# Mutating a minibinder against a Planctomycetota phosphoesterase

The target was a phosphoesterase from Planctomycetota.

Target sequence: MQLAVRLFTRHYARVKLGILSDSHGRHERTNKAVQLLLANGASELAHCGDIETEQVIDQLAGITAHLVFGNCDPDWRVLSRYALGLGVLVQHPLARFECGGRAFAMTHGHDSDCVAAALKEGVDYLLHGHTHVCRDERHGATRIINPGALHRASEFTVALLDTDSDELQFLVVA

Starting binder: MARRGFSPEFIEALERYAAERARKYGVNLSPERLNRAVDAMAERALQDPEFREEIERYQERLRRR

The predicted pose of the binder on its target:
Amino acid sequence: MQLAVRLFTRHYARVKLGILSDSHGRHERTNKAVQLLLANGASELAHCGDIETEQVIDQLAGITAHLVFGNCDPDWRVLSRYALGLGVLVQHPLARFECGGRAFAMTHGHDSDCVAAALKEGVDYLLHGHTHVCRDERHGATRIINPGALHRASEFTVALLDTDSDELQFLVVA
Amino acid sequence: MARRGFSPEFIEALERYAAERARKYGVNLSPERLNRAVDAMAERALQDPEFREEIERYQERLRRR
């Protein structure tokens, strides 16, 4: 009981965050990605941009989800209105949020000034996409994560972050 | 169903609106996800008159079917 109380106090906001990016309109693959993340225990999602279509946003319906837009989202204001209508949490070009007691910044990664601004926030995690390449690196106290991409990549991947343990897994999407 | 200043008929329209889009685009909405989506859409309808009018137009189309 004492150990459980101490662990509960430290981890009362137990959240696994599912991280995906660079869907490029592939709503069927994005559906598979979301299902994979949910099946592995994600309760919140973060999409790092290059959405392109409403149908990709549809895959986030009914889930607590954070979203930014990328360089392939020129009509982002239209997509933003659509996403907000489904309850998706949109902050563009730089999102800031808390998840599992951890501080996050998210930006697509195509704008180096946004990336620099996000790093100056002093957050626990910086999430991005754009390069279509998985990334897990540290910059000072900030962990930088790119989940990979759901289009134009040798493997399609998502990332699952346990905000309690800081454990990160990359999951391959079929 | 949660009510936040809307009739049961309006909430039913939101449910149908969400379900039609889900079916059209292959989204597997569990009952729990559907309820959360409808709650979010109801909250948006309180704050966004254009969205509320879109749902009202959709509701009218359902009545004419």

All structures and binding effects described here were predicted by computation, and none was measured.

Round 1. The R21M substitution was predicted to reduce affinity for the target sharply. Arg21, in the binder's first helix, had formed salt bridges with target Glu54 and Asp58, and had both hydrogen-bonded to and packed against target Tyr82. Methionine is long but uncharged, which probably explains why the variant could not be placed reliably. The starting design remained the current lead.

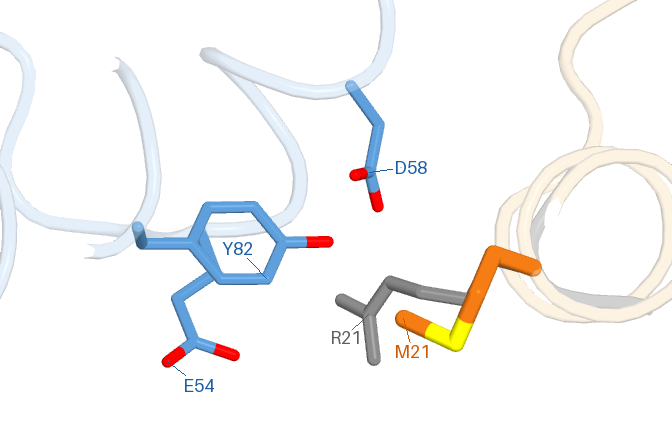
R21M overlaid on the earlier pose, with the old side chain gray, the new one orange, and target Glu54, Asp58 and Tyr82 blue. Dashes in these pictures mark polar contacts in a single prediction; some don't hold up in repeat predictions, and the text doesn't count them.

Round 2. A note on N28F: it weakened predicted affinity and was dropped. Neither asparagine nor phenylalanine at this binder loop position touched the target consistently, so the contacts did not explain the loss.

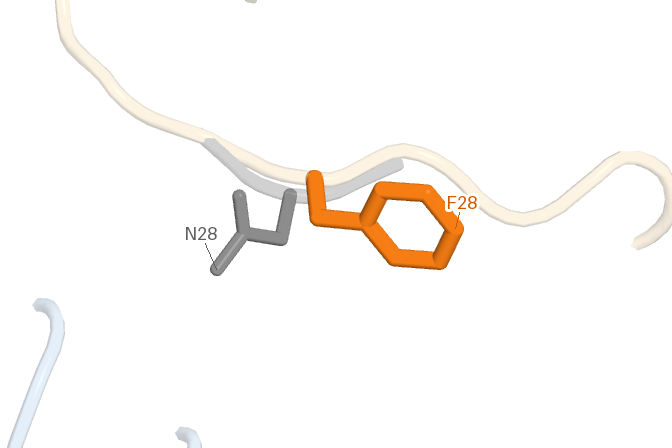
N28F, with no target residue near enough to draw.

Round 3. After Y25T, R33I and F51S, predicted binding was greatly reduced, with no dependable pose. Tyr25 in the first helix had engaged target Gln55 and Gln59, while Phe51 in the third had only grazed target Gly85. Arg33, in the second helix, had hydrogen-bonded to the target backbone at Gln59 and Ala61 and rested against Gly62 and Ile63. Isoleucine cannot supply those bonds, although any of the three mutations could have contributed.

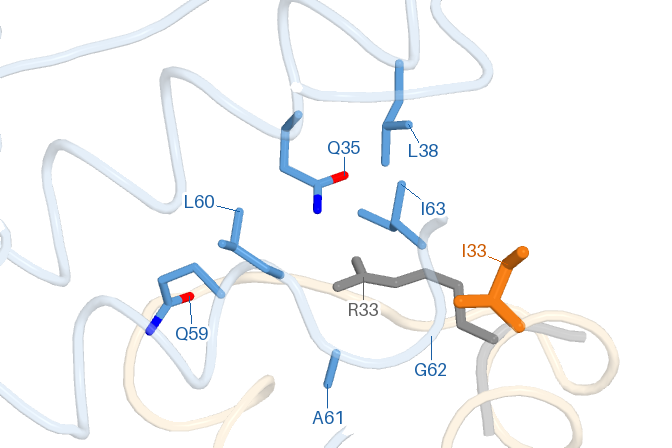
R33I overlaid on the earlier pose, near target Gln59, Ala61, Gly62 and Ile63.

Round 4. The V27Y substitution lowered predicted affinity. Val27, in the binder loop, had nestled against target Asp58 and Gln59, whereas tyrosine found no lasting contact. The binder shifted, and its Arg44 lost touch with target Gly85, suggesting that the ring was too bulky for this spot.

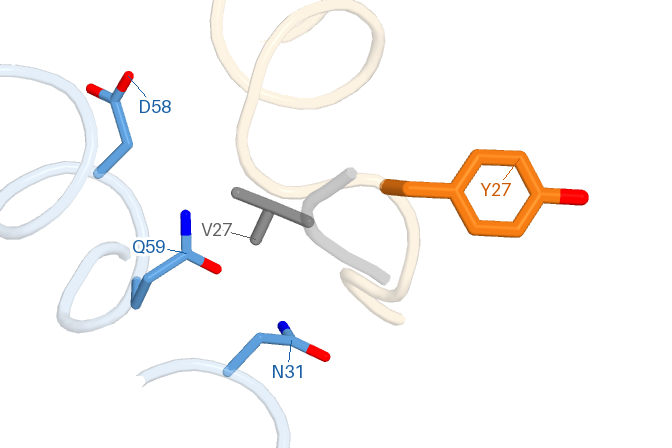
V27Y beside target Asn31, Asp58 and Gln59.

Round 5. As for I55R, it improved predicted affinity and gave a new lead. Neither residue at this third-helix position made steady contact with the target, so the benefit was presumably indirect. Elsewhere, binder Asn28 gained a hydrogen bond to target Asn31 and packing against Gln35, and binder Ala37 settled against target Ala61.

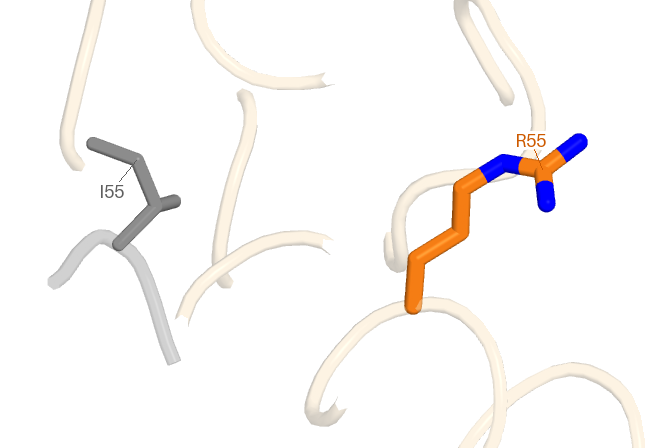
I55R with the old binder overlaid on the new pose and no target residue close enough to show.

Round 6. With V27I and R33M, computed binding fell steeply, and the binding mode became uncertain. Isoleucine enlarged the binder side chain that had lain against target Asp58 and Gln59. Methionine kept much of Arg33's length but could not donate hydrogen bonds to the target backbone. Lost bonds were a plausible cause, though the two mutations were not separated.

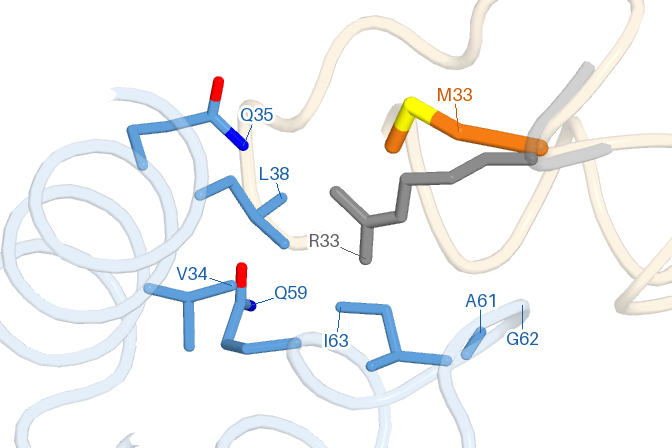
R33M overlaid on the earlier pose, near target Gln59, Ala61, Gly62 and Ile63.

Round 7. The L29Y and R36K substitutions together enhanced predicted affinity, and both were carried forward. Tyr29 in the binder loop packed against target Ala61, as leucine had. Lys36 in the second helix still leaned on target Gly62 but lacked arginine's hydrogen bond to its backbone. Binder Arg21 also lost its salt bridge to target Glu54, and binder Val27 its contact with Gln59. These changes did not account for the gain, but they suggested that those contacts were dispensable.

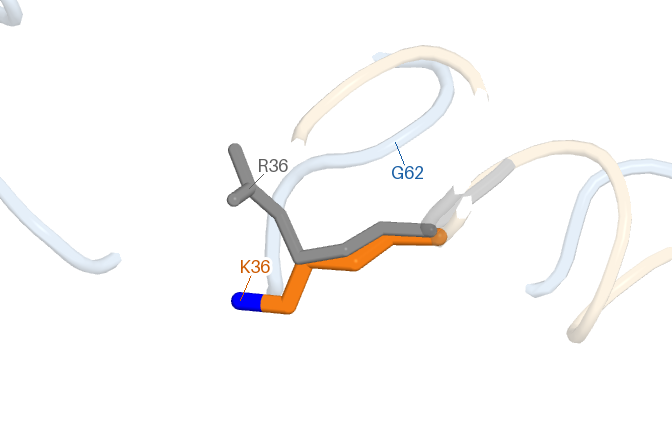
R36K next to target Gly62.

Round 8. Next came V27P, R44S and R55M, which weakened predicted affinity. The binder took up a different pose, in which Pro27 lacked valine's contact with target Asp58. Ser44, in the second helix, only brushed target Leu84, whereas arginine had packed against Gly85. Binder position 55 still made no steady contact. Proline may have constrained the loop, but no single mutation could be blamed.

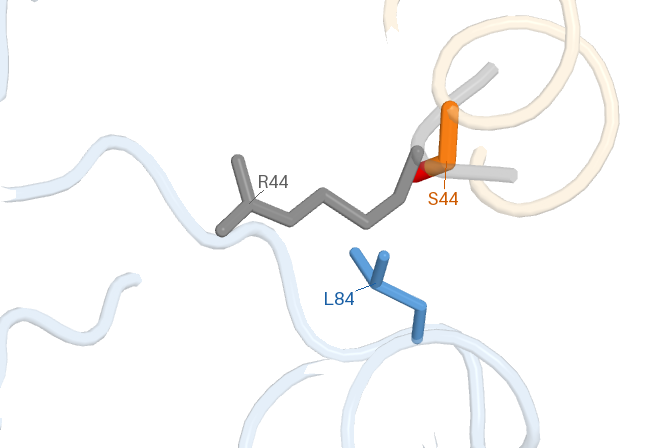
R44S near target Leu84, with the old binder overlaid on the new pose.

Round 9. Following Y17M, R21A and Y25L, predicted binding was far weaker, and no trustworthy complex emerged. In the current lead, binder Tyr17 had skimmed target Tyr82, Arg21 had held Asp58 and Tyr82, and Tyr25 had packed against His27 and Gln55. Removing a charge and two rings probably stripped the first helix of much of its grip.

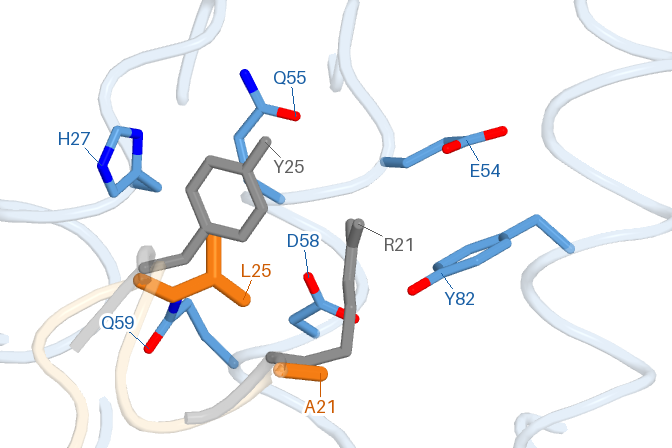
R21A and Y25L overlaid on the earlier pose, near target His27, Gln55, Asp58 and Tyr82.

Round 10. The A37L substitution was predicted to reduce affinity severely. Ala37, in the binder's second helix, had sat directly against target Ala61, and the leucine variant had no convincing pose. Two alanines in contact let the backbones approach closely, so a larger side chain probably did not fit.

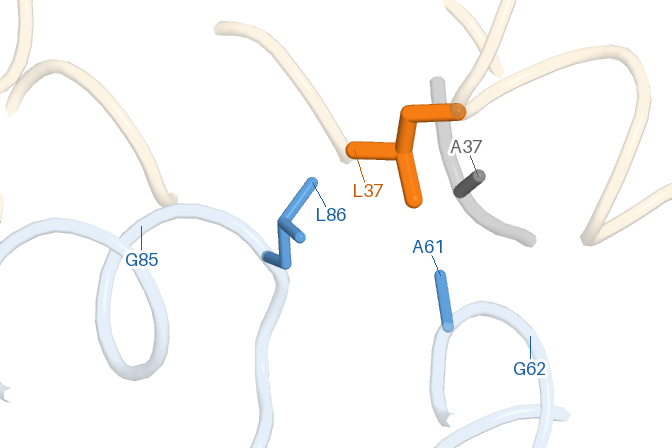
A37L among target Ala61, Gly62, Gly85 and Leu86.

Round 11. For R33Q with A40R, the prediction was much weaker affinity and no reliable placement. Glutamine can donate hydrogen bonds, but it is shorter than Arg33 and may not have reached the target backbone at Gln59 and Ala61. Binder Ala40 had lightly touched target Gly85, Leu86 and Gly87, where arginine might have caused crowding. Either mutation could have been responsible.

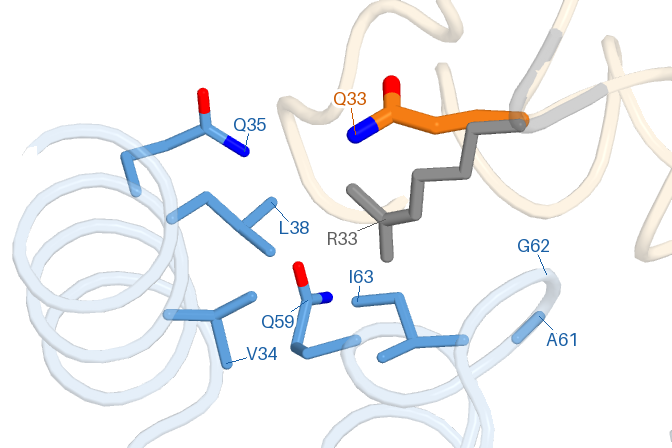
R33Q overlaid on the earlier pose, near target Gln59, Ala61, Gly62 and Ile63.

Round 12. After M41H, modelled binding dropped sharply, leaving the pose unresolved. Met41, in the binder's second helix, had packed against target Leu86. A flexible, nonpolar chain can mould itself to a leucine, and histidine's rigid, polar ring was probably a poor substitute.

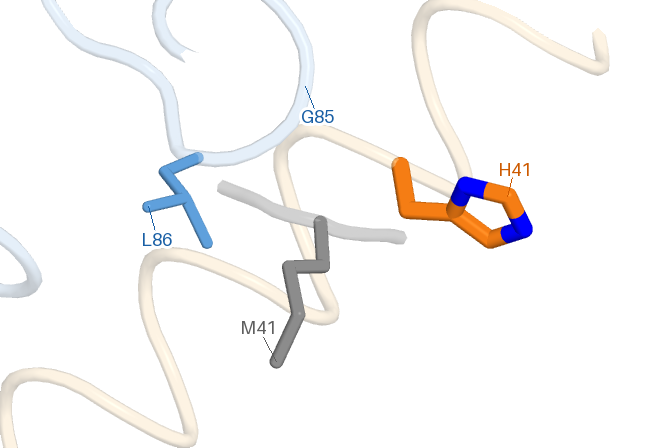
M41H overlaid on the earlier pose, beside target Gly85 and Leu86.

Round 13. The R21Y substitution caused a large loss of predicted affinity, and the binder could not be positioned with confidence. Tyrosine offered a ring and a hydroxyl, but it could not replace Arg21's salt bridge with target Asp58. As with methionine, the missing charge seemed the likeliest cause.

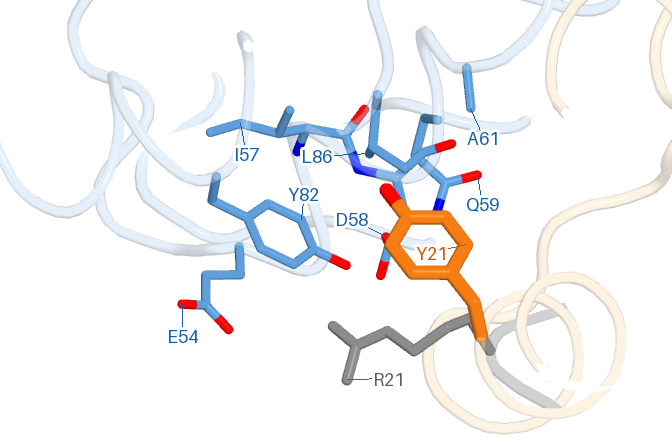
R21Y overlaid on the earlier pose, near target Glu54, Asp58 and Tyr82.

Round 14. A note on G26A with K36M: predicted affinity was greatly weakened, with no settled binding mode. The backbone of binder Gly26 had hydrogen-bonded to target Asn31, and Lys36 had rested on target Gly62. Alanine may have disfavored a loop shape that glycine adopts easily, while methionine removed a positive charge. Their separate effects remained unknown.

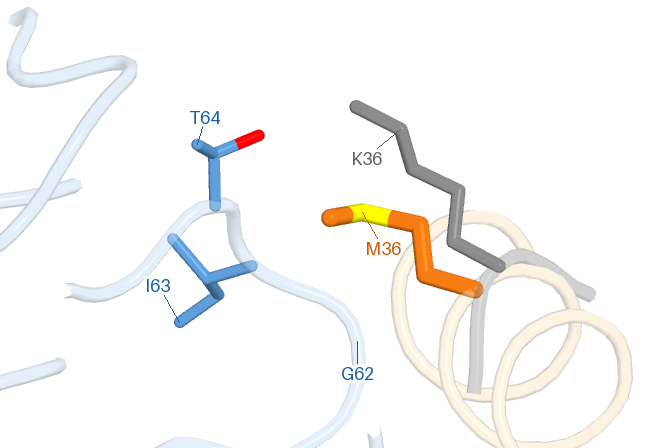
K36M overlaid on the earlier pose, beside target Gly62, Ile63 and Thr64.

Round 15. With R21Q, predicted binding was heavily reduced, and no credible pose was found. Glutamine kept binder position 21 polar, but lacked the reach and charge with which arginine had engaged target Asp58 and Tyr82. Nonpolar, aromatic and neutral polar replacements had now all fared badly, pointing to a need for the salt bridge.

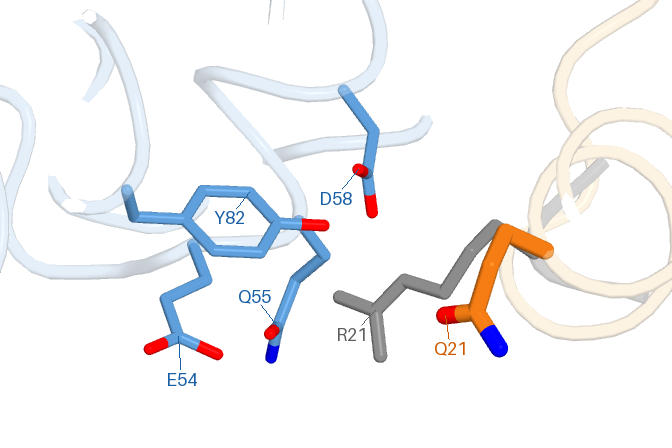
R21Q overlaid on the earlier pose, near target Glu54, Asp58 and Tyr82.

Round 16. The Y17F, R44S and F51I substitutions enhanced predicted affinity, and all three entered the current lead. Binder Phe17 packed against target Tyr82, which tyrosine had barely reached. Ser44 kept arginine's contact with target Gly85 and added a hydrogen bond to the Leu84 backbone, as suits a short hydroxyl side chain at close range. Binder position 51 had no steady contact before or after. Credit belonged to the set, especially since R44S had also appeared in the weaker variant of round 8.

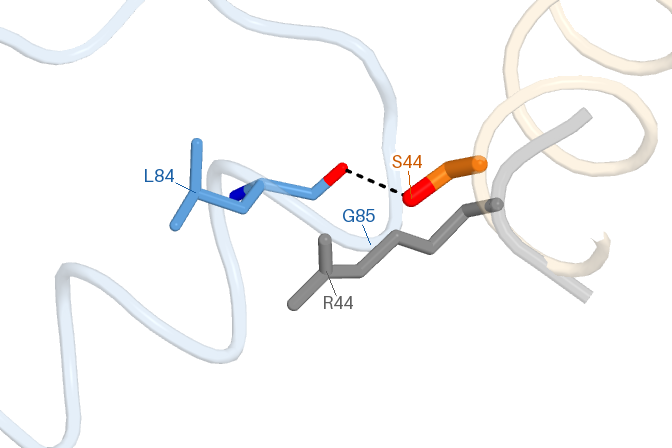
R44S beside target Leu84 and Gly85.

Round 17. As for R21Q, A37L and A40F together, predicted affinity was far lower and the pose indeterminate. The first two had each been damaging alone, probably by removing the salt bridge to target Asp58 and by crowding target Ala61. Little could therefore be learned about binder Phe40, which replaced an alanine lying at the edge of target Leu86 and Gly87.

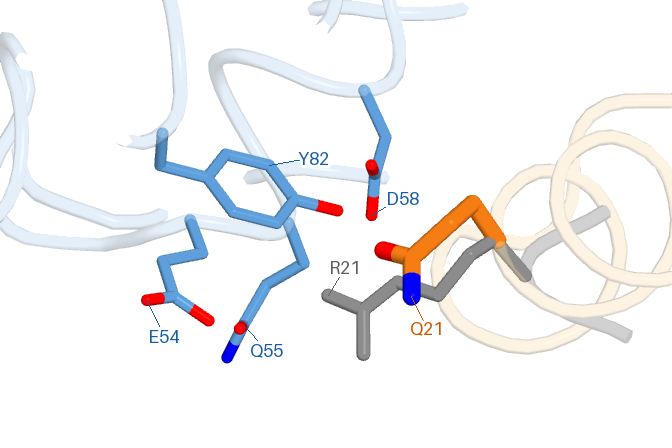
R21Q overlaid on the earlier pose, with target Glu54, Gln55, Asp58 and Tyr82.

Round 18. After Y25F, R33F and A40V, computed binding was markedly reduced, again without a dependable complex. Binder Phe25 kept the ring that had packed against target His27 and Gln55, and Val40 added bulk near target Leu86. Phe33 could not make arginine's hydrogen bonds to the target backbone. Every variant that replaced Arg33 had fared badly, although each carried other mutations too.

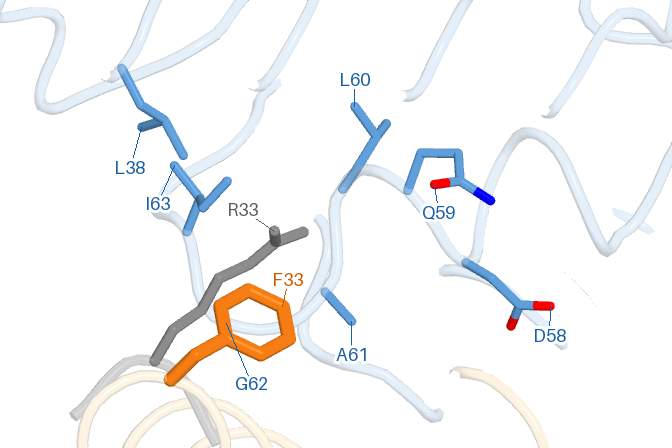
R33F overlaid on the earlier pose, near target Gln59, Ala61, Gly62 and Ile63.

The best design overall came from round 16 and carried Y17F, L29Y, R36K, R44S, F51I and I55R. It had a confidently modelled interface and was predicted to bind far better than the starting design.

Final binder: MARRGFSPEFIEALERFAAERARKYGVNYSPERLNKAVDAMAESALQDPEIREERERYQERLRRR

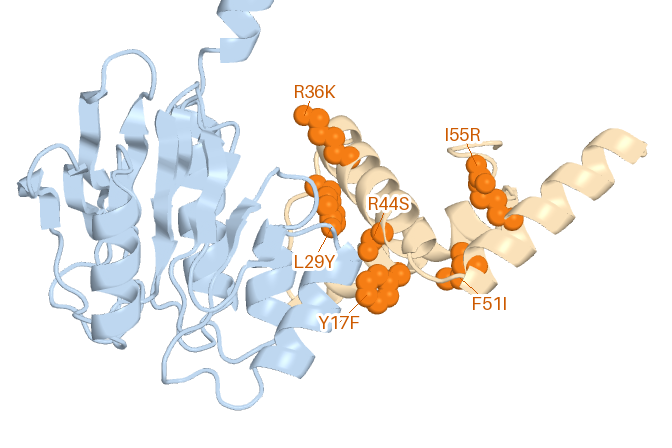
The final complex, with the target pale blue, the binder pale orange and the side chains that differ from the start as orange spheres.

Against this target, the predictions most clearly favored three binder residues: a positively charged Arg21 facing target Asp58 and Tyr82, a small Ala37 against Ala61, and a flexible, nonpolar Met41 on Leu86. They also favored a compact Val27 beside target Asp58 and retaining Asn28, which came to engage Asn31 and Gln35.

Evidence from combined mutations favored keeping the binder's Arg33, a long hydrogen-bond donor, for the target backbone at Gln59 and Ala61. It similarly supported Tyr25 against target His27 and Gln55, Gly26 by Asn31, Lys36 on Gly62, Phe17 on Tyr82, and Ser44 at the Leu84 backbone. Arg55 helped from outside the interface.

The changes to avoid, according to the predictions, were a neutral residue at binder position 21, added bulk at 37, aromatic rings at 27 or 28, a polar ring at 41 and, less certainly, replacing Arg33 or enlarging Ala40.